A tryptophan, the only one in its chain, sits on a strand at the binding site of this target, a CheW-like domain-containing protein from Virgisporangium. The site also takes in neighboring strands, several arginines and an N-terminal helix rich in leucine and phenylalanine.

Target sequence: MNTNERLAELQRVFDASFALPPTPRDDDLIDLLAVTADADSLAVPLAAMAGLAADRSVTPLPGSPPDLLGVAGLRGHLVPVYDLARVLDPRRASRTNGSATVRWLVLAAGTPSFAVAVDRVDGHLRVPRDAIAEPAAGAHTATGPVVHTADGPRPVIDLTAVRHRITARVPAEET

The starting minibinder has 76 residues and meets the target with a short strand, three helices and their loops.

Starting sequence: MSFDSSDFFISAEDIIAILTFFGERNDDFSPDDFEEFFDYLYEELKNHGLSDDAAEELVSIFRSLMRQRRRRRRRR

A model of the two together, with the target as the first chain:
């Protein structure tokens, strides 16, 4: 098989991988997306995500809280977009961002829909479940669950907890 | 891979498929075969609406996953 035939075969195999049914995952292993938000190295469970978007325009909303960047159109729907670093630490200084375009949006699974903006997608992690669920034994930890990687610890983000935090700021009687 | 023309979005299921492809699949292809494929992917991502920087960032992640797979197979 010559070089052109090998490239074409690789393209075909890659494209075909998206048409296959999902392979059953090992329940003992957790897939995480490694991301950077501001100065924080974090991890987001893939099971908690609906998807990932890039280079998306975000329309600011007047009078919004500082962590709400605005709304973006994702798959034909408008969703609110939050700055993940400021959701996690509301005292974080505003980052200088003169662009309305956000490099990476992580769309959370579940309802109500929302997305979090991150600055980089650093890679993929696949770790044993017990590497995440075990804070230091017998200790009350303020850090929450972390995963340890070659480039240091990454706190694992709970998108359900993020959803509760952002939703709690909206008065319930307005539903 | 399901790329919309001017609005890049990829589902979490497709992300897993990509990561599996680059991290765990296709022992039949050499590193040189993959380097040509990464050039192809870079152009396809840009054609589907990613900026130069975002496309390069994604391809860099895929390239890194392939290198990690090779190191593990060499048992180092």
């Amino acid at each position: 098989m010559n070089t052109n035939e090998r490239l074409a075969e690789l393209q075909r195999v890659f494209d075909a991988s998206f048409a296959l049914p999902p392979t059953p995952r090992d329940d003992d292993l957790i897939d995480l997306l490694a991301v950077t938000a501001d100065a924080d190295s974090l991890a987001v469970p893939l099971a908690a995500m609906a998807g990932l978007a890039a280079d998306r325009s975000v329309t600011p909303l007047p009078g919004s809280p500082p962590d709400l960047l605005g709304v973006a159109g994702l798959r034909g729907h408008l969703v609110p977009v939050y700055d993940l670093a400021r959701v996690l630490d509301p005292r974080r200084a505003s980052r200088t961002n003169g662009s309305a375009t956000v490099r990476w949006l992580v769309l959370a699974a579940g309802t109500p829909s929302f997305a979090v903006a991150v600055d980089r997608v650093d890679g993929h992690l696949r770790v044993p479940r017990d590497a995440i669920a075990e804070p230091a034994a017998g200790a009350h930890t303020a850090t929450g669950p972390v995963v340890h990687t070659a480039d240091g610890p990454r706190p694992v983000i709970d998108l359900t907890a993020v959803r509760h935090r952002i939703t709690a700021r909206v008065p319930a009687e307005e539903t | 891979m399901s790329f919309d023309s001017s609005d890049f979005f990829i589902s979490a299921e497709d992300i897993i498929a990509i990561l599996t492809f680059f991290g765990e699949r296709n022992d039949d292809f050499s590193p040189d075969d993959f380097e040509e494929f990464f050039d192809y992917l870079y152009e396809e991502l840009k054609n589907h609406g990613l900026s130069d920087d975002a496309a390069e960032e994604l391809v860099s992640i895929f390239r890194s996953l392939m290198r990690q797979r090779r190191r593990r197979r060499r048992r180092r």

All structures here are modeled, and every binding outcome is a prediction drawn from them, with nothing measured. Each round mutates the parent, meaning the best design so far, and is compared with it.

Round 1 combines F8Q and D14F, and computed binding goes down. In the parent, binder Phe8 lies in the loop before the strand, resting on target Ala54 and hydrogen bonding through its backbone to target Arg56. Binder Asp14, in helix 1, lies against target Phe18. The variant cannot be placed reliably, so neither mutation can be singled out.

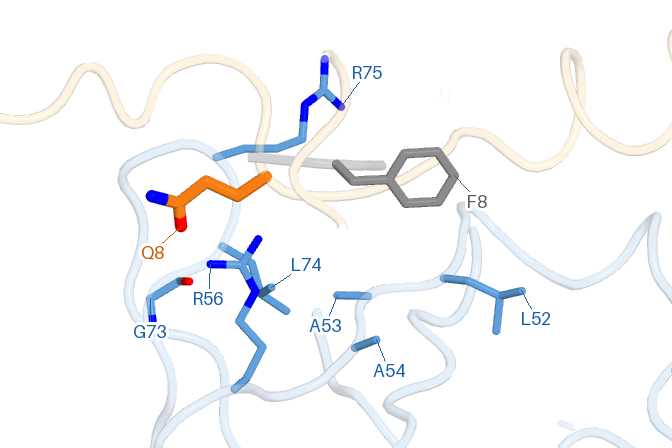
F8Q near target Ala54, Arg56 and Arg75, with the old side chain gray, the new one orange and target residues blue. Here and below, any dashes link polar atoms that lie close in one sampled model; the description keeps to bonds found in a majority of the models.

Round 2, with S11M and E13P, scores below the parent. Binder Ser11 on the strand only grazes target Ala50 and Gly51, as Glu13 in helix 1 does target Pro22. Proline might disturb the local backbone, but the variant's placement is too uncertain to tell.

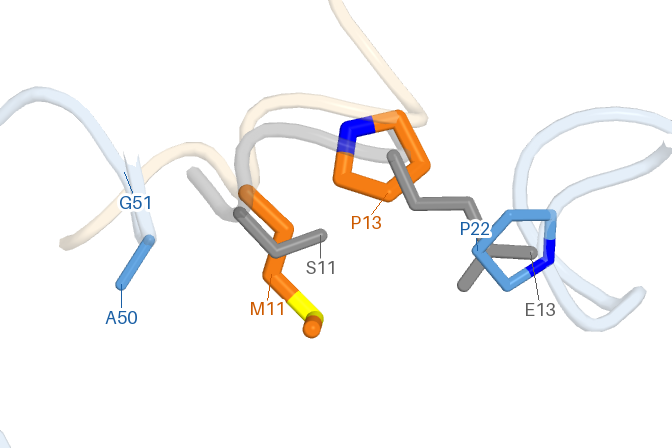
S11M and E13P with target Pro22, Ala50 and Gly51.

Round 3 pairs F8T with F29Y, and predicted binding is reduced. Besides removing the ring beside target Ala54, it adds a hydroxyl to binder Phe29, a loop residue lying on target Glu9 and Leu10. Both positions become more polar, though no dependable model shows whether that matters.

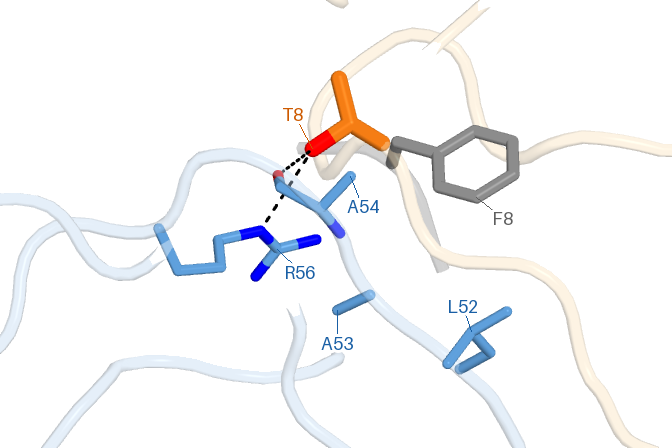
F8T with target Leu52, Ala53, Ala54 and Arg56.

Round 4 tries F8Y and D14E, which the calculation disfavors. These are conservative changes, keeping a ring at the position facing target Ala54 and an acid at the one facing target Phe18. The binder again has no clear placement, and the loss goes unexplained.

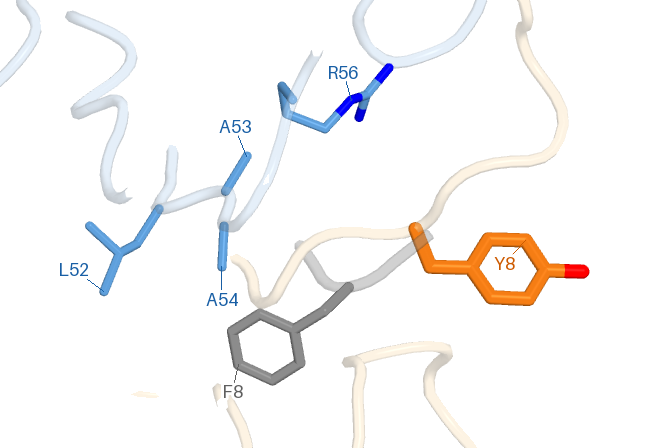
F8Y with target Leu52, Ala53, Ala54 and Arg56.

Round 5 makes D53A, leaving predicted binding about the same. Binder Asp53 in helix 3 forms a salt bridge with target Arg103, which alanine scarcely reaches. That bridge appears dispensable, perhaps because binder Glu57 pairs with the same arginine. The starting design remains the parent.

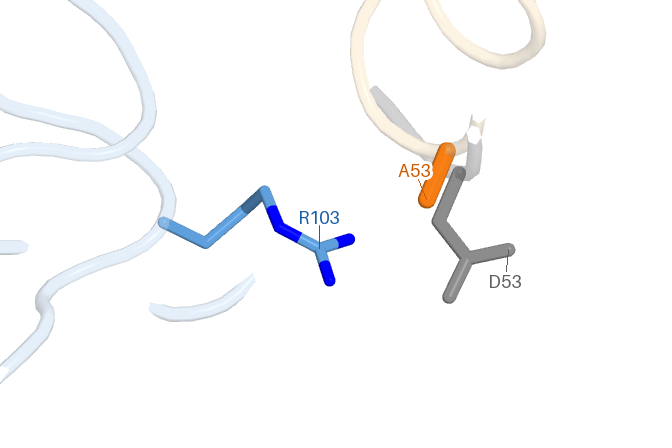
D53A beside target Arg103.

Round 6 makes A12V, and computed binding goes up. Binder Ala12, at the start of helix 1, touches target Met49 and shares a backbone hydrogen bond with target Ala50. Valine keeps both and adds packing against target Leu46 and Ala50. Its extra methyl groups probably fill spare room on this nonpolar patch. A12V is carried forward.

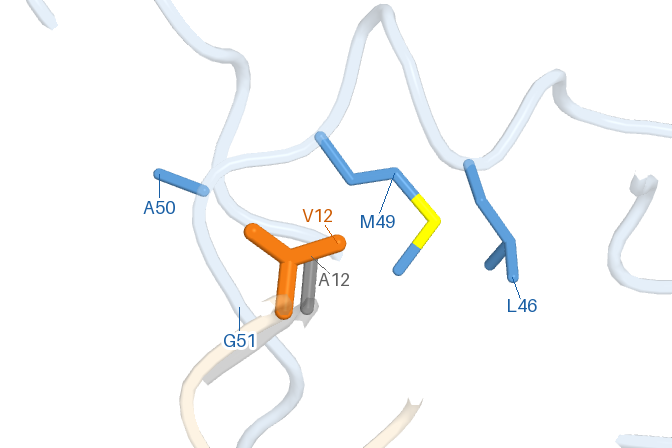
A12V among target Leu46, Met49, Ala50 and Gly51.

Round 7 brings F29L and A54Q, and predicted binding is improved. Binder Ala54 in helix 3 touches target Trp104. Glutamine retains that contact, lies along target Arg103, and hydrogen bonds to target Asp55 and the Arg103 backbone. Binder Leu29 gives up the phenylalanine's contacts with target Arg6, Glu9, Leu10 and Val13.

The binder also shifts, gaining helix 3 contacts with target Leu33, Val121 and His124 while helix 1 loses packing on target Phe14 and Phe18. The new amide plausibly suits the polar groups around the tryptophan, but its effect is not isolated. Both mutations are kept.

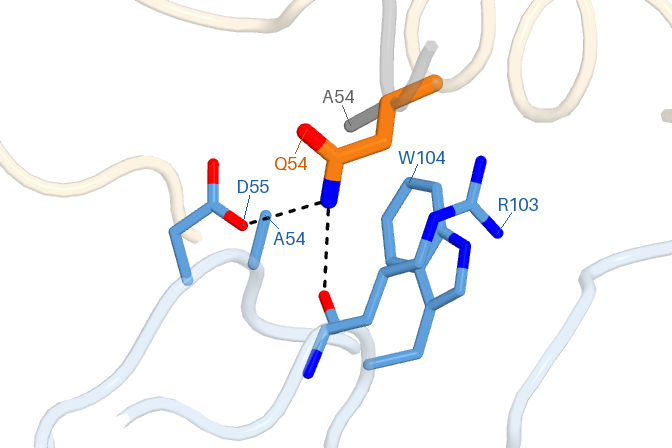
A54Q with target Ala54, Asp55, Arg103 and Trp104.

Round 8, L19Y, scores far below the parent. Binder Leu19 in helix 1 sits against target His124, and the tyrosine variant yields no trustworthy complex. The space there may be too tight for a long, rigid ring with a polar tip.

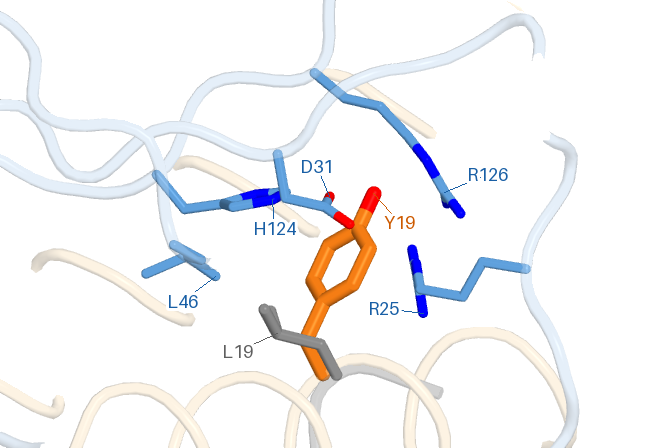
L19Y, overlaid on the parent's pose, near target Arg25, Asp31, Leu46, His124 and Arg126.

Round 9 combines S11W, L50V and Q68I, and computed binding drops sharply. All three binder positions make only glancing contact in the parent: Ser11 with target Ala50 and Gly51, loop residue Leu50 with target Ala54, and Gln68 in helix 3 with target His124 through Arg126. Tryptophan could crowd the strand, but without a reliable structure the cause stays open.

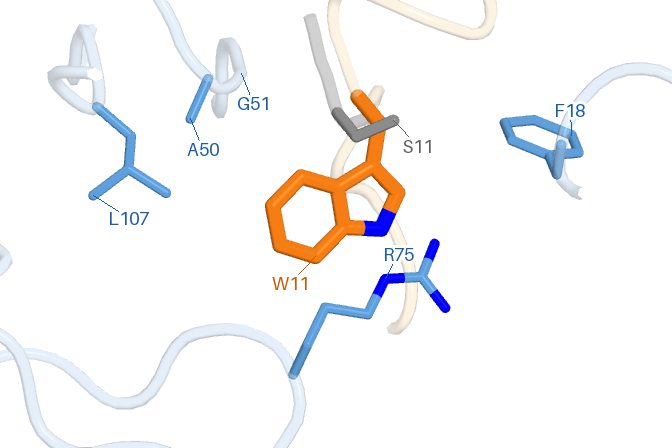
S11W with target Phe18, Ala50, Gly51, Arg75 and Leu107.

Round 10 introduces E13D, T20Y and F37I, a set the calculation favors. In helix 1, binder Tyr20 rests on target Thr23, which threonine only brushes, while Asp13 loses the glutamate's faint contacts. In helix 2, Ile37 covers target Leu10 and Phe14, as phenylalanine does. Elsewhere, packing is gained on target Leu52 and Phe18, and lost between binder Ser64 and target His124. Broader packing may explain the gain, though no single mutation can claim it. All three enter the parent.

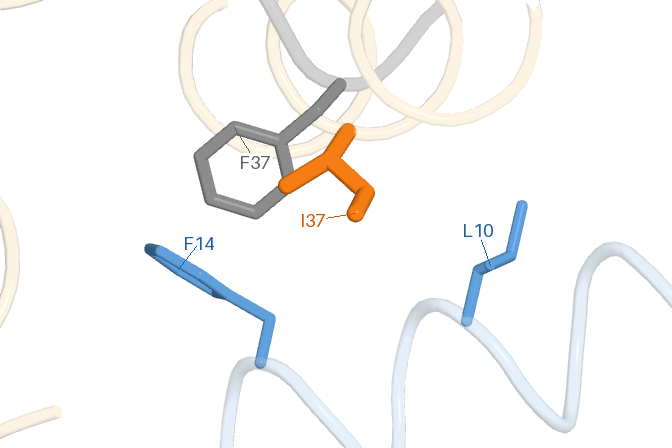
F37I against target Leu10 and Phe14.

Round 11 tests F8M alone, and predicted binding is greatly reduced. Methionine preserves the packing and backbone pairing with target Ala54 but loses the backbone hydrogen bond to target Arg56. Binder Glu24 also loses its salt bridge to target Arg126, and binder Leu50 leaves target Trp104. New polar contacts with target Arg56 and His124 evidently do not compensate. The phenyl ring may help position the loop, which would fit the declines in all three earlier variants that replace it.

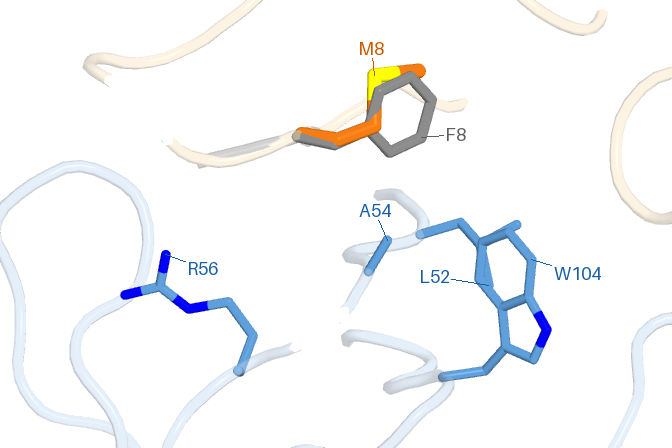
F8M with target Leu52, Ala54, Arg56 and Trp104.

Round 12, with I16L and I61M, scores about level with the parent. Binder position 16 in helix 1 stays in marginal contact with target Leu46. In helix 3, Met61 keeps the isoleucine's contacts with target Leu33, Gly123 and His124 but leaves Val121, which binder Leu58 picks up along with target Trp104. The nonpolar packing seems merely redistributed, and the parent stands.

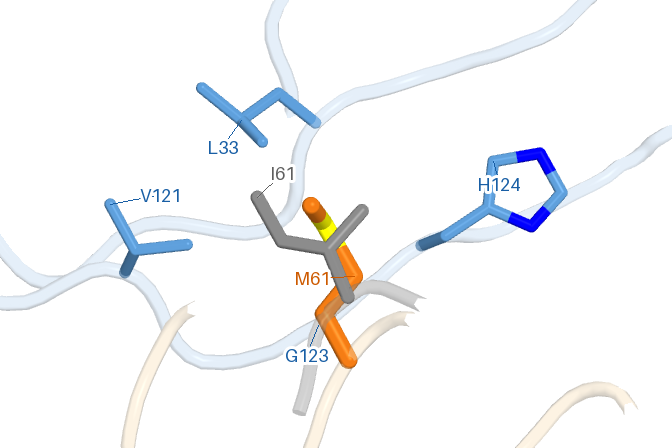
I61M among target Leu33, Val121, Gly123 and His124.

Round 13 applies Y40R and L65E, and the calculation strongly disfavors them. Binder Tyr40 in helix 2 lies across target Gln11, Phe14 and Asp15 and hydrogen bonds to Asp15, while Leu65 in helix 3 just reaches target His124. The variant has no well-defined docking. Losing the ring may be costly, or the new charges may unsettle the binder's fold.

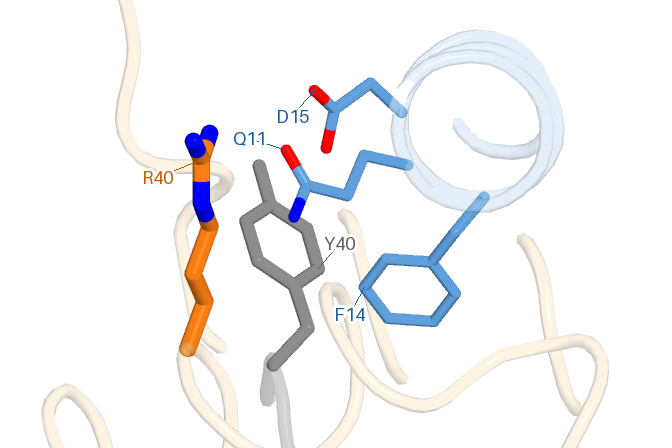
Y40R, overlaid on the parent's pose, with target Gln11, Phe14 and Asp15.

Round 14 makes I18G and G23E, and computed binding goes up. Both lie in helix 1. Binder Gly23 has no lasting target contact, whereas glutamate forms salt bridges with target Arg25 and Arg126, the latter no longer paired with binder Glu24. Gly18 sheds most of the isoleucine's contact with target Phe14 and Phe18, yet the helix gains packing on target Pro22 and Leu46. Charge pairing is a likely contributor, although glycine may also let the helix settle differently. Both mutations are carried forward.

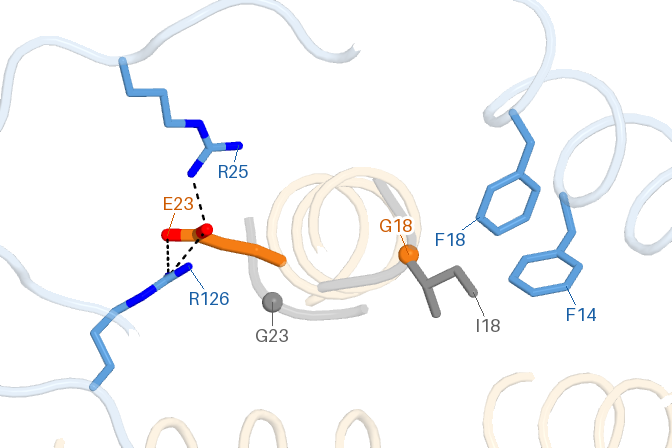
I18G and G23E with target Phe14, Phe18, Arg25 and Arg126.

Round 15 combines I10M, S11P and S60N, and predicted binding is essentially unchanged. On the binder strand, Met10 keeps the backbone bond to target Leu52 but loses the packing, and Pro11 remains as peripheral as serine. In helix 3, Asn60 turns a light touch into a hydrogen bond with the backbone of target Asp122, while nearby packing on target Gly123 and His124 is lost. Gains and losses may cancel, and none of the mutations is kept.

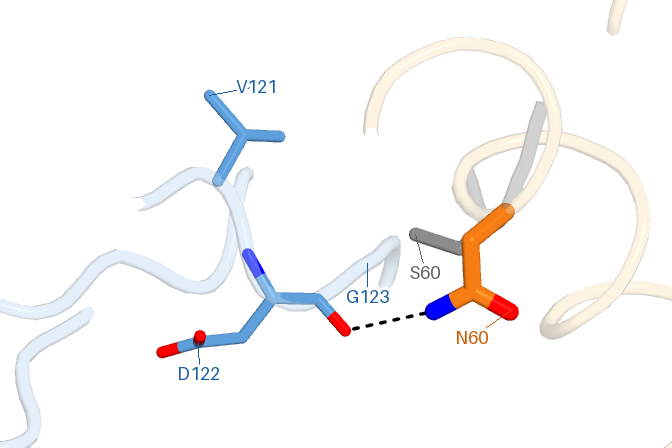
S60N beside target Val121, Asp122 and Gly123.

Round 16 tries D7N and R25N, and computed binding holds roughly steady. Binder Asn7 in the first loop gains a backbone hydrogen bond to target Arg56, which aspartate only skims. Binder position 25 in helix 1 loses a faint contact with target Val13. These changes seem to matter little together, so the parent is retained.

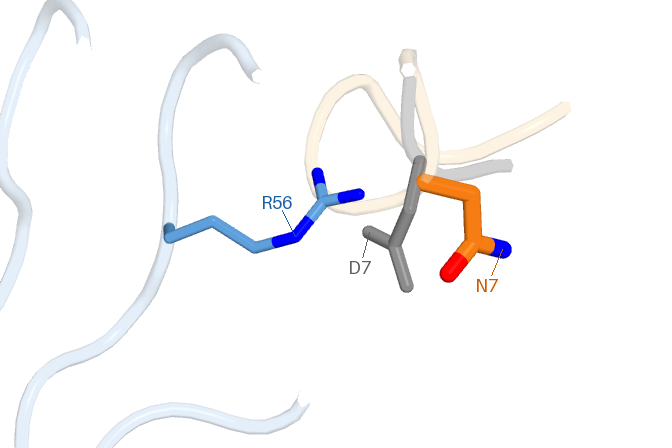
D7N beside target Arg56.

Round 17, E57V, scores far below the parent. Binder Glu57 in helix 3 forms a salt bridge with target Arg103, hydrogen bonds to target Trp104 and the Val121 backbone, and lies against target Arg120. Valine touches Trp104 and Val121 but can make none of those polar bonds, and binder Gln54 loses its bond to the target Arg103 backbone too. Unlike Asp53, this acid appears to anchor a whole network.

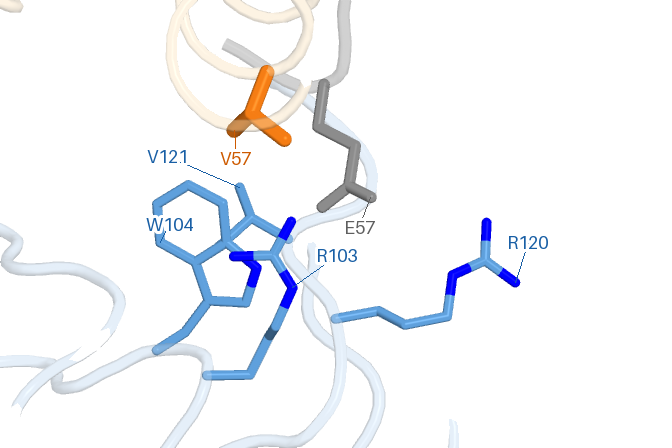
E57V among target Arg103, Trp104, Arg120 and Val121.

The best design is the one from round 14, carrying A12V, E13D, I18G, T20Y, G23E, F29L, F37I and A54Q. Its predicted binding is far better than that of the start, and its interface is modeled with confidence.

Final sequence: MSFDSSDFFISVDDIIAGLYFFEERNDDLSPDDFEEIFDYLYEELKNHGLSDDQAEELVSIFRSLMRQRRRRRRRR

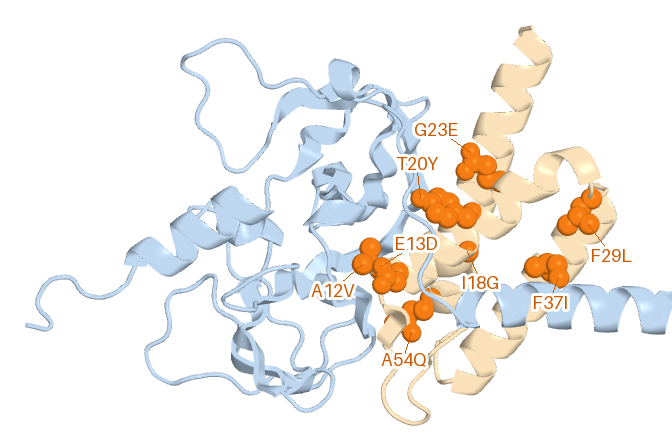
The final complex, with the target pale blue, the binder pale orange and side chains that differ from the start as orange spheres.

The predictions favor a binder whose residues 8, 10 and 12 pair backbone to backbone with target Ala54, Leu52 and Ala50, with phenylalanine at 8 and valine at 12. They favor glutamate at 57 beside target Arg103 and Trp104, and leucine over tyrosine at 19 against target His124. Single mutations support each of these side-chain preferences.

Support is less direct for binder Gln54 near target Asp55, Glu23 between target Arg25 and Arg126, and Tyr20 on the loop around target Pro22. The same holds for binder Phe21, Phe22, Ile37, Tyr40 and Leu41, which give target Phe14 a largely nonpolar cover. The calculation argues against replacing Phe8, putting tyrosine at 19, or trading the polar network of Glu57 for nonpolar contact. It also disfavors the combinations that put a bulky residue at binder position 11 or charges at 40 and 65.